The starting design is a 90-residue minibinder that lays its first strand alongside an exposed strand of a bacterial serine protease.

Target sequence: MKLTISERLMHSTVRIEVINKEGIILSTGTGFSFRYIFDEDKYVPILVTNKHVVKGAKIGRLVFTVADSQNNPDYGEKFSYVIYDFEKAFTFHPDINVDLCIMFMQPIYEDAIAKYNKSLFTMSLDESLIPTSEQIETLSVLEDVIMVGYPNGLWDQTNNLPIIRRGVTAIHPRFDYNNKTDIVVDMACFPGSSGSPIFIYNQGSYPTTNGISIGTRLLFLGILYAGPQMTAVGEIHTATIPTSVIPTARTNLMINLGYAVKSRRLLDFKPKIRTLINR

Starting binder sequence: MFNVNIEISPEDLKKIDPSDLDEIIKEIERLFARAEEEHPDDLDAMQDSFLKELRELFAKSDKFRVEIKEIKKDPKGRKQRLTISLQPVS

The two are predicted to dock like this:
């Protein structure tokens, strides 16, 4: 079965569950498969997520789709992989302003086959999807984007599928927002979405600065790490208490903006990885 | 991925009837879709098939002409971009 581009993107993410020793989910996040490419036939598959998804985590559980004998996704079968010392399995980006970390996936793929006789189905993103400076300069301020992930820990549990959400860029992606290597998107972003990849995705035809482009454009723009909130204040009224003090409640509402680390910052890991594969 | 960038100068855009532009863009989209269906895994074959049909389309056109401006290929063969210029026939 041949998957469309959007269907392949739905298989690029991994649900991340931080659990306690009893298996109770403490928090959730989004990871995605990415591969670095060295020399034409060598690549290094990794899982990408935010530092804050895994920081302090003792036990992590990753949920994978199983591949059938024809290397298609077997939607009736999931594979959960538990990692002890979860935070220590990740390499953190050295810049404190870059909320990214990575973990090697090859040992997990090998373990799944060797210990469980399971072939895992994943569709890795790669460096070719990271926009070049030339591609960034051809963009408008307002570009359609999608985000793939697990907002509020929501997902299709039966089929192991994430949620795709739509939005637009909120500033021109050429700029570093507030002097950080961030993009801003106008879209609904919730807890659990941390680590979600964000793409410019167009099909058919789309306008460009100098005309029209025909075909598919898929650009991996960034990785969601936060969204701003506002505090909403409401009055609490009770008819049974005759008092001059009106109690209030406070809650945080999302304001439908998301902050994402620019995808090019993933390339910062590449020299360290090159050293490891050349040893 | 194979993409076709269609460039139209601001000067030429002023001379073009919008309905004629919509029509020719739809025709080009159809040629692209056919090439993609016929050669889904071979970008060079896809481009060659597209270019052949493109030339045939514009050989018959009395409203537009096309010029190939650039062919850009990723060294690893994963991305390919064809840039064409679309111009009104006087």
């Amino acid at each position: 079965m041949k998957l469309t581009i959007s269907e392949r993107l739905m298989h690029s993410t991994v649900r991340i569950e931080v659990i306690n020793k009893e298996g109770i989910i403490l928090s959730t996040g989004t990871g995605f498969s990415f591969r670095y490419i060295f020399d034409e036939d060598k690549y290094v598959p990794i899982l990408v997520t935010n530092k804050h998804v895994v920081k302090g985590a003792k036990i992590g559980r990753l949920v994978f789709t199983v591949a059938d004998s024809q290397n298609n996704p077997d939607y009736g079968e999931k594979f959960s992989y538990v990692i002890y010392d979860f935070e220590k399995a990740f390499t953190f980006h050295p810049d404190i302003n870059v909320d990214l970390c990575i973990m090697f996936m090859q040992p997990i793929y090998e373990d799944a086959i060797a210990k469980y006789n399971k072939s895992l189905f994943t569709m890795s993103l790669d460096e070719s999807l990271i926009p070049t400076s030339e591609q960034i300069e051809t963009l408008s301020v307002l570009e359609d984007v999608i985000m793939v992930g697990y907002p509020n820990g929501l997902w299709d549990q039966t089929n192991n599928l994430p949620i795709i959400r739509r939005g637009v860029t909120a500033i021109h992606p050429r700029f570093d927002y507030n002097n950080k290597t961030d993009i801003v998107v106008d879209m609904a972003c919730f807890p659990g979405s941390s680590g979600s990849p964000i793409f410019i995705y167009n099909q058919g035809s789309y306008p460009t600065t100098n005309g029209i482009s025909i075909g598919t454009r898929l650009l991996f723009l960034g990785i969601l790490y936060a969204g701003p909130q506002m505090t909403a204040v409401g009055e609490i009224h009770t008819a049974t208490i005759p008092t001059s003090v009106i109690p209030t409640a406070r809650t945080n509402l999302m304001i439908n903006l998301g902050y994402a680390v620019k995808s090019r910052r993933l390339l910062d890991f590449k020299p360290k990885i090159r050293t490891l594969i050349n040893r | 991925m194979f993409n076709v960038n269609i460039e139209i100068s601001p000067e030429d855009l002023k001379k073009i009837d919008p309905s004629d532009l919509d029509e020719i863009i739809k025709e080009i989209e159809r040629l692209f879709a056919r090439a993609e269906e016929e050669h889904p895994d071979d970008l060079d074959a896809m481009q060659d098939s597209f270019l052949k049909e493109l030339r045939e389309l514009f050989a018959k056109s009395d409203k537009f002409r096309v010029e190939i401006k650039e062919i850009k290929k990723d060294p690893k063969g994963r991305k390919q971009r064809l840039t064409i210029s679309l111009q009104p026939v006087s």

The binder's V4, I6 and I8 make backbone hydrogen bonds with the target's I214, I212 and N210, while its N3 and N5 add polar contacts along the same stretch. From the binder's second helix, I25 rests on the target's I212, and I28, E29 and F32 gather around I214. Elsewhere, the binder's D41 and K72 form salt bridges with the target's K2 and E134.

All structures and binding effects here are computed rather than measured, so they may be mistaken. Each mutant is made from, and compared with, the best design so far, called the baseline. Changes always refer to binder residues.

D41A: keep or toss, binding-wise? Either, since predicted binding is about the same, and the baseline stays. D41 sits in a loop and pairs with the target's K2, whereas alanine finds no lasting partner. The salt bridge seems to contribute little, as is common when water competes for both charges.

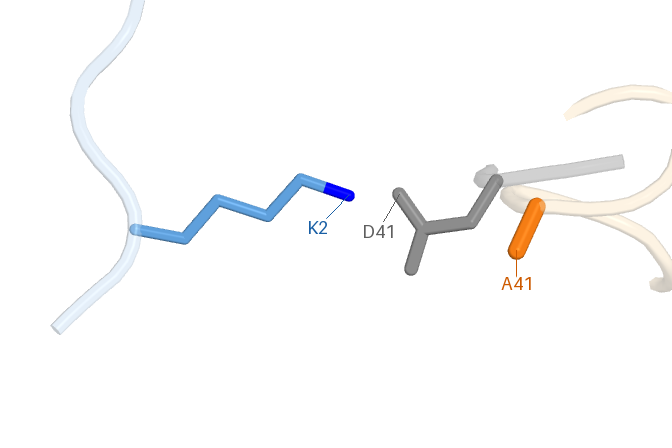
D41A beside the target's K2, with the old side chain in gray, the new one in orange and target residues in blue. Throughout, dashed lines are the polar contacts of just the one model drawn; the text goes by what most predictions agree on, which may be fewer bonds.

Is the F32M mutant a weaker or stronger partner for the target? Weaker, the prediction says, so F32 stays. From the second helix, its ring lies against the target's I214 and G215, while methionine reaches only I214. Both side chains are hydrophobic, which suggests that shape matters here too.

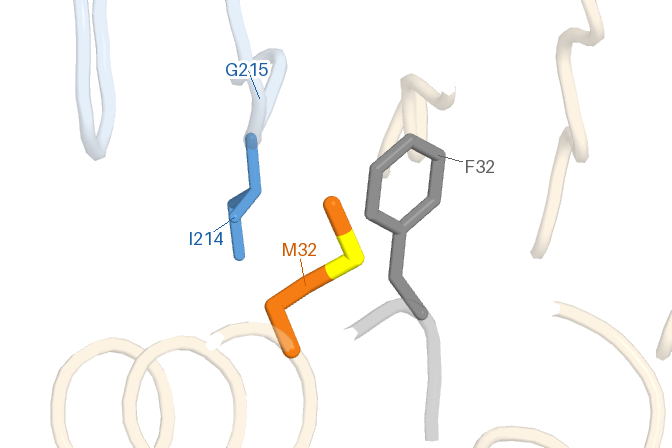
F32M with the target's I214 and G215.

Can you tell whether I6K improves or worsens binding? It is predicted to worsen it greatly, and is dropped. I6, in the first strand, bonds through its backbone to the target's I212 and presses its side chain against I214. With lysine, the binder has no reliable modelled placement. A long, charged side chain probably cannot replace a compact, strand-favoring one on this hydrophobic surface.

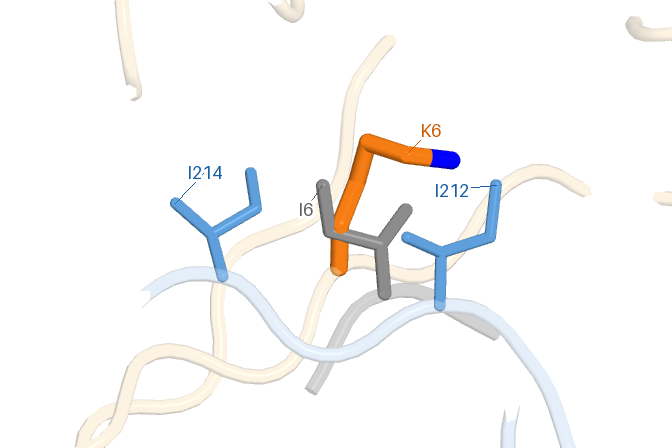
I6K with the target's I212 and I214.

K72R: keep or toss? Either; computed binding hardly moves, so K72 remains. This lysine in the second strand forms a salt bridge with the target's E134, which arginine only grazes despite having the same charge. This ion pair also looks dispensable.

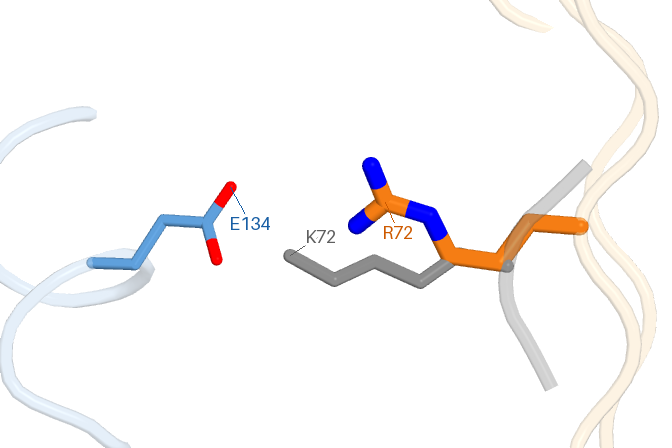
K72R with the target's E134.

Do I6Y and K79Y together make a weaker or stronger partner? Much weaker, by prediction, and neither is kept. Beforehand, I6 pairs with the target's I212 and leans on I214, while K79, in the third strand, just brushes S128 and Q135. Afterwards, the complex cannot be modelled with confidence. Given the lysine result, losing I6 is the likelier cause, but the two changes are not separated.

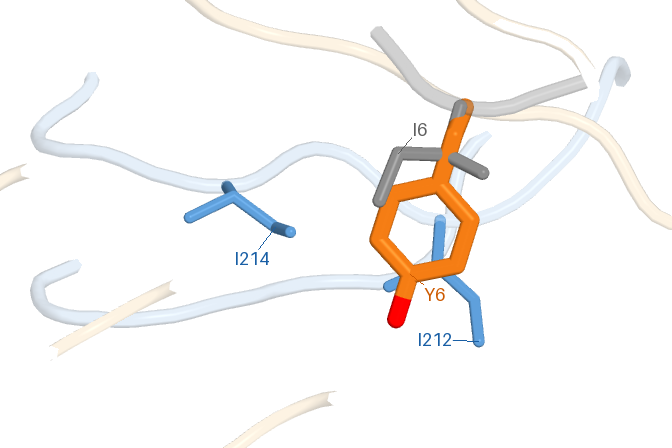
I6Y with the target's I212 and I214.

Does G77R improve or worsen binding? It improves predicted binding, and this mutant becomes the baseline. Glycine at this loop position makes no consistent contact with the target. Arginine lies against the target's S128 and hydrogen bonds to its backbone. Its length and hydrogen-bond donors suit exposed backbone carbonyls, and it plausibly gives the binder a foothold away from the paired strands.

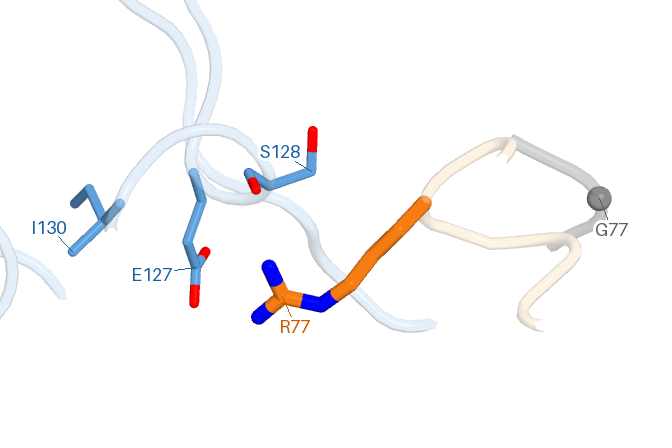
G77R with the target's E127, S128 and I130, with the old binder laid onto the new pose.

N3F with F32H: keep or toss? Toss both; predicted binding falls sharply. In the baseline, N3 of the first strand hydrogen bonds to the backbone of the target's I214 and T216. Phenylalanine gives up those bonds and instead touches the target's Y206, G215, T216 and R217. Histidine at 32 stays against I214 but loses G215, and the binder's R81 gains a hydrogen bond to the target's S213. The new contacts apparently fail to cover the losses, though this mutant alone cannot show which change is responsible.

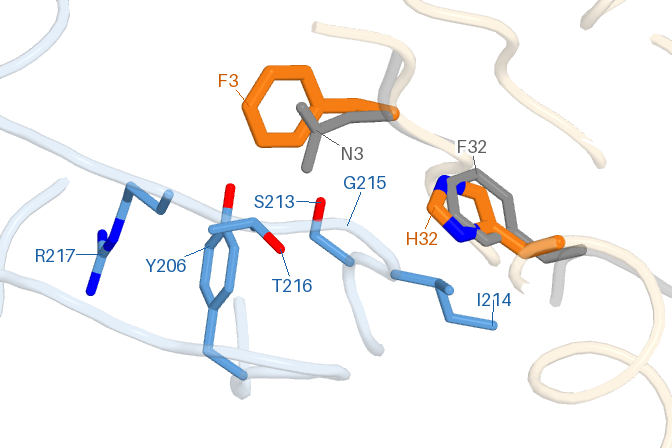
N3F and F32H with the target's Y206 and S213 through R217.

Is the D41E mutant a weaker or stronger partner? Apparently neither, in the model, so D41 stays. The longer glutamate preserves the salt bridge to the target's K2. Since removing the charge also makes little difference, this loop position seems permissive.

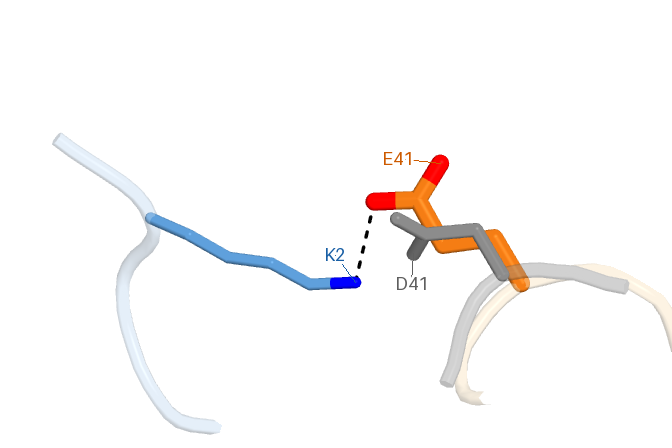
D41E with the target's K2.

Can you tell whether E7D plus E29M improves or worsens binding? The pair is predicted to improve it, and both changes join G77R in the baseline. At position 7 in the first strand, aspartate touches the target's N210 just as glutamate does. In the second helix, E29 hydrogen bonds to the target's S205 and lies against I214; methionine gives up the bond but keeps the I214 contact. The binder's I6 also gains side-chain contact with the target's I212. Replacing a charge beside I214 with a nonpolar group could make a better hydrophobic cluster, but neither change is tested alone, so the credit belongs to the pair.

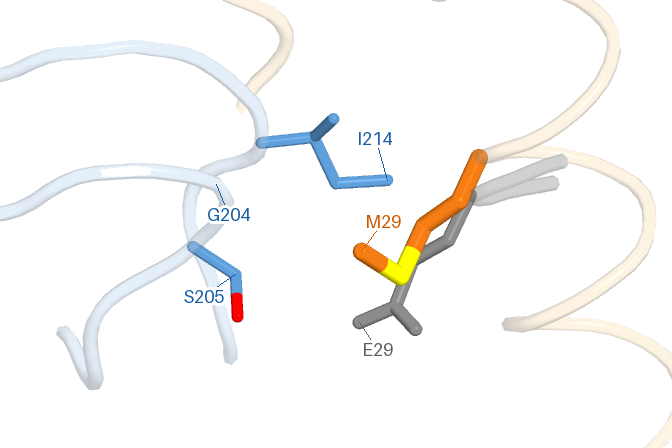
E29M with the target's G204, S205 and I214.

R78Y: keep or toss? Either, as binding is predicted to be essentially unaffected, and R78 is retained. This third-strand arginine sits near the target's R35, another positive charge. Tyrosine removes the potential repulsion but makes no persistent contact of its own. The nearness of the two charges seems to cost little.

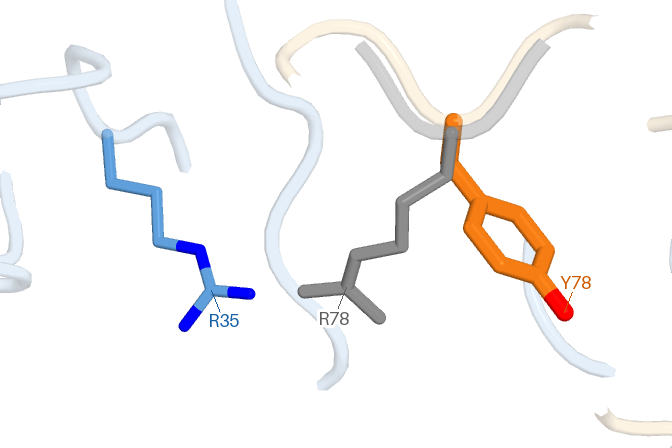
R78Y with the target's R35.

Is F32H, on its own, a weaker or stronger partner? Neither, going by the prediction, and the baseline keeps F32. Histidine holds the contact with the target's I214 and loses G215, just as methionine does, so losing G215 cannot by itself explain methionine's result. A flat ring may be what suits this spot. The outcome also casts suspicion on N3F in the earlier double mutant.

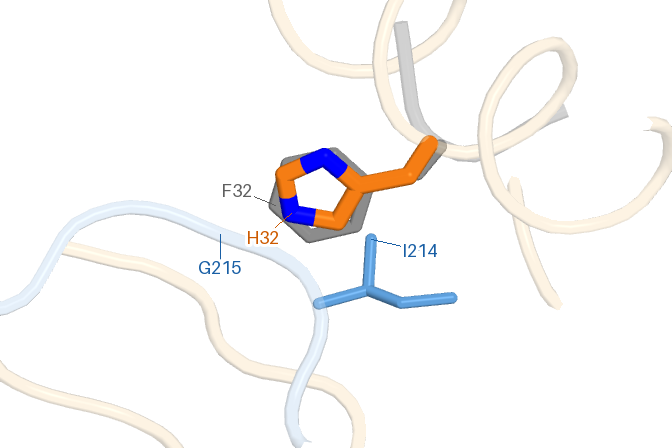
F32H with the target's I214 and G215.

Does N3F alone improve or worsen binding? It worsens computed binding by a wide margin, and N3 stays. In this baseline, the asparagine hydrogen bonds to the target's S213 and to the backbone of I214 and T216. Phenylalanine merely rests against T216 and R217. The binder's M1 also loses contact with the target's L218, and its K76 loses a salt bridge to the target's D39. An amide can both donate and accept hydrogen bonds along a strand edge, and a bulky nonpolar ring probably leaves those groups unsatisfied. This change is enough to account for the double mutant's decline.

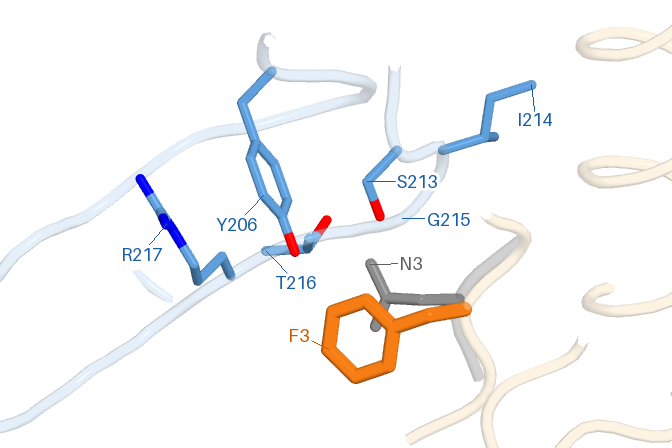
N3F with the target's Y206 and S213 through R217.

I28V: keep or toss? Either; the two are predicted to bind about equally, so I28 remains. Valine is one carbon smaller, yet still reaches the target's I214 from the second helix. The cluster appears to tolerate a modest trim that preserves hydrophobic contact.

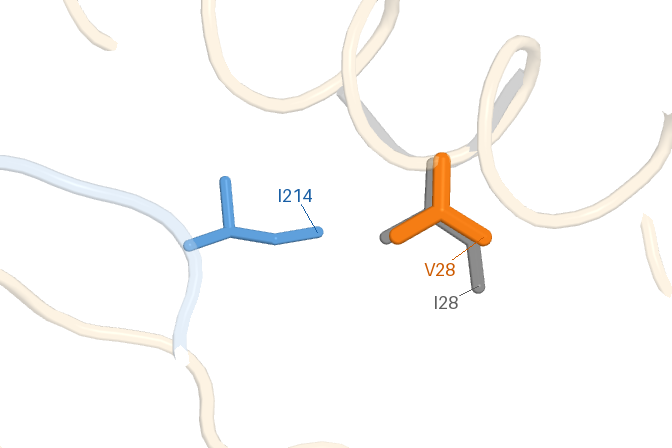
I28V with the target's I214.

Is the K76F mutant a weaker or stronger partner? Modelling suggests neither, and it is not carried forward. K76, in a loop, lies against the target's I37 and pairs with D39, whereas phenylalanine meets E127 instead. Its neighbors adjust: the binder's R77 gains contact with the target's T132, R78 forms a salt bridge with the target's D126, and K79 loses a hydrogen bond to the backbone of the target's S128. These gains and losses may roughly cancel.

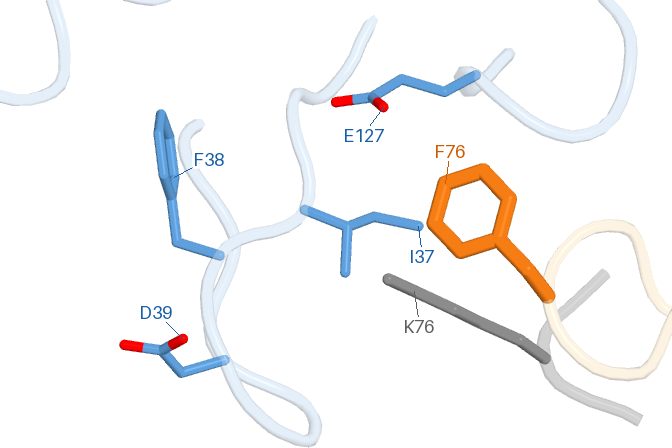
K76F with the target's I37, F38, D39 and E127.

Can you tell whether K79E improves or worsens binding? It is expected to improve it, and enters the baseline. The third-strand lysine hydrogen bonds to the backbone of the target's S128, while glutamate bonds to Q135 instead. The binder's R77 gains contact with the target's T132 and its own hydrogen bond to Q135, while giving up one to the E127 backbone. The salt bridge from the binder's K72 to the target's E134 also disappears. Glutamate can accept a hydrogen bond from glutamine's amide, and a negative charge in this very basic part of the binder may help R77 settle.

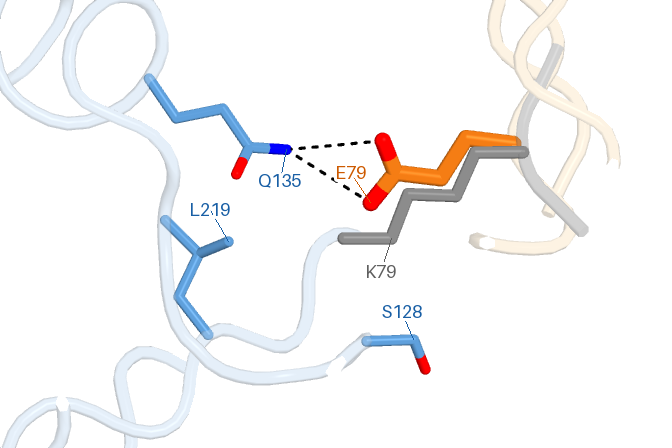
K79E with the target's S128, Q135 and L219.

I8H: keep or toss? Either, with predicted binding about level, so I8 stays. This loop residue just past the first strand bonds to the target's N210 from backbone to backbone. Histidine makes the same bond, which probably explains why the side chain matters so little.

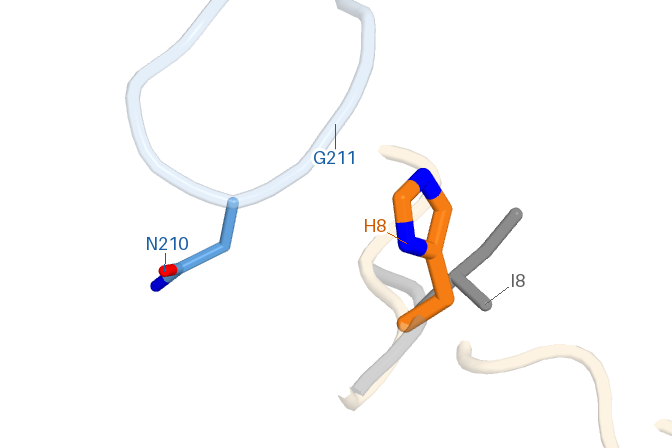
I8H with the target's N210 and G211.

Is the F32L mutant a weaker or stronger partner? Weaker in the model, so F32 is retained. Leucine touches the target's I214 but not G215, and the binder's N3 loses its hydrogen bond to the target's S213. Both methionine and leucine lower predicted binding while histidine holds level, which points to a preference for a flat ring, although the three are tested on different baselines.

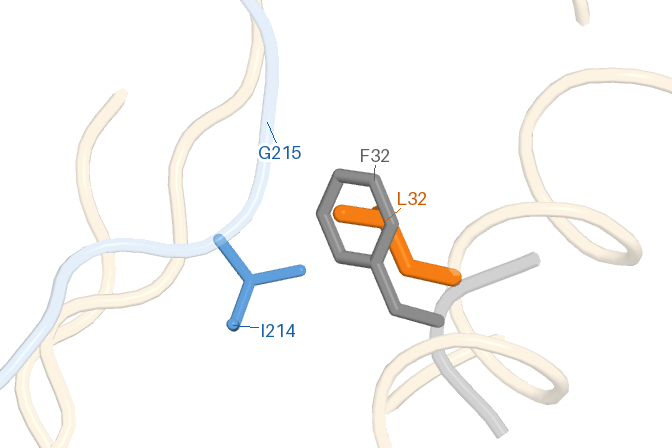
F32L with the target's I214 and G215.

The best design overall carries E7D, E29M, G77R and K79E. It is predicted to bind far better than the starting design, with a confidently modelled interface.

Final binder sequence: MFNVNIDISPEDLKKIDPSDLDEIIKEIMRLFARAEEEHPDDLDAMQDSFLKELRELFAKSDKFRVEIKEIKKDPKRREQRLTISLQPVS

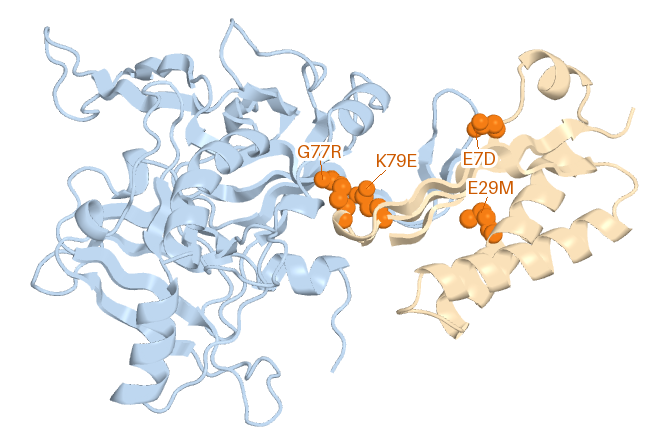
The whole final complex, with the target in pale blue, the binder in pale orange and the side chains that differ from the start as orange spheres.

For this target, the predictions favor a binder strand that pairs with the backbone from N210 to T216. Along that binder strand, they favor a small amide at position 3 for hydrogen bonding and a compact hydrophobic side chain, isoleucine here, at position 6 against the target's I212 and I214. The binder's helix should cover I214 with isoleucine or valine at 28 and a flat ring at 32. Methionine at 29 also fits, though it is supported only together with aspartate at 7.

At the second, more polar patch, the predictions favor arginine at binder position 77, reaching the target's S128, I130, T132 and Q135, and glutamate at 79 to meet Q135. Binder positions 8, 41, 72, 76 and 78 tolerate the changes tried, and the outlying salt bridges appear to add little. The changes to avoid are phenylalanine at 3, lysine and probably tyrosine at 6, and methionine or leucine in place of the ring at 32.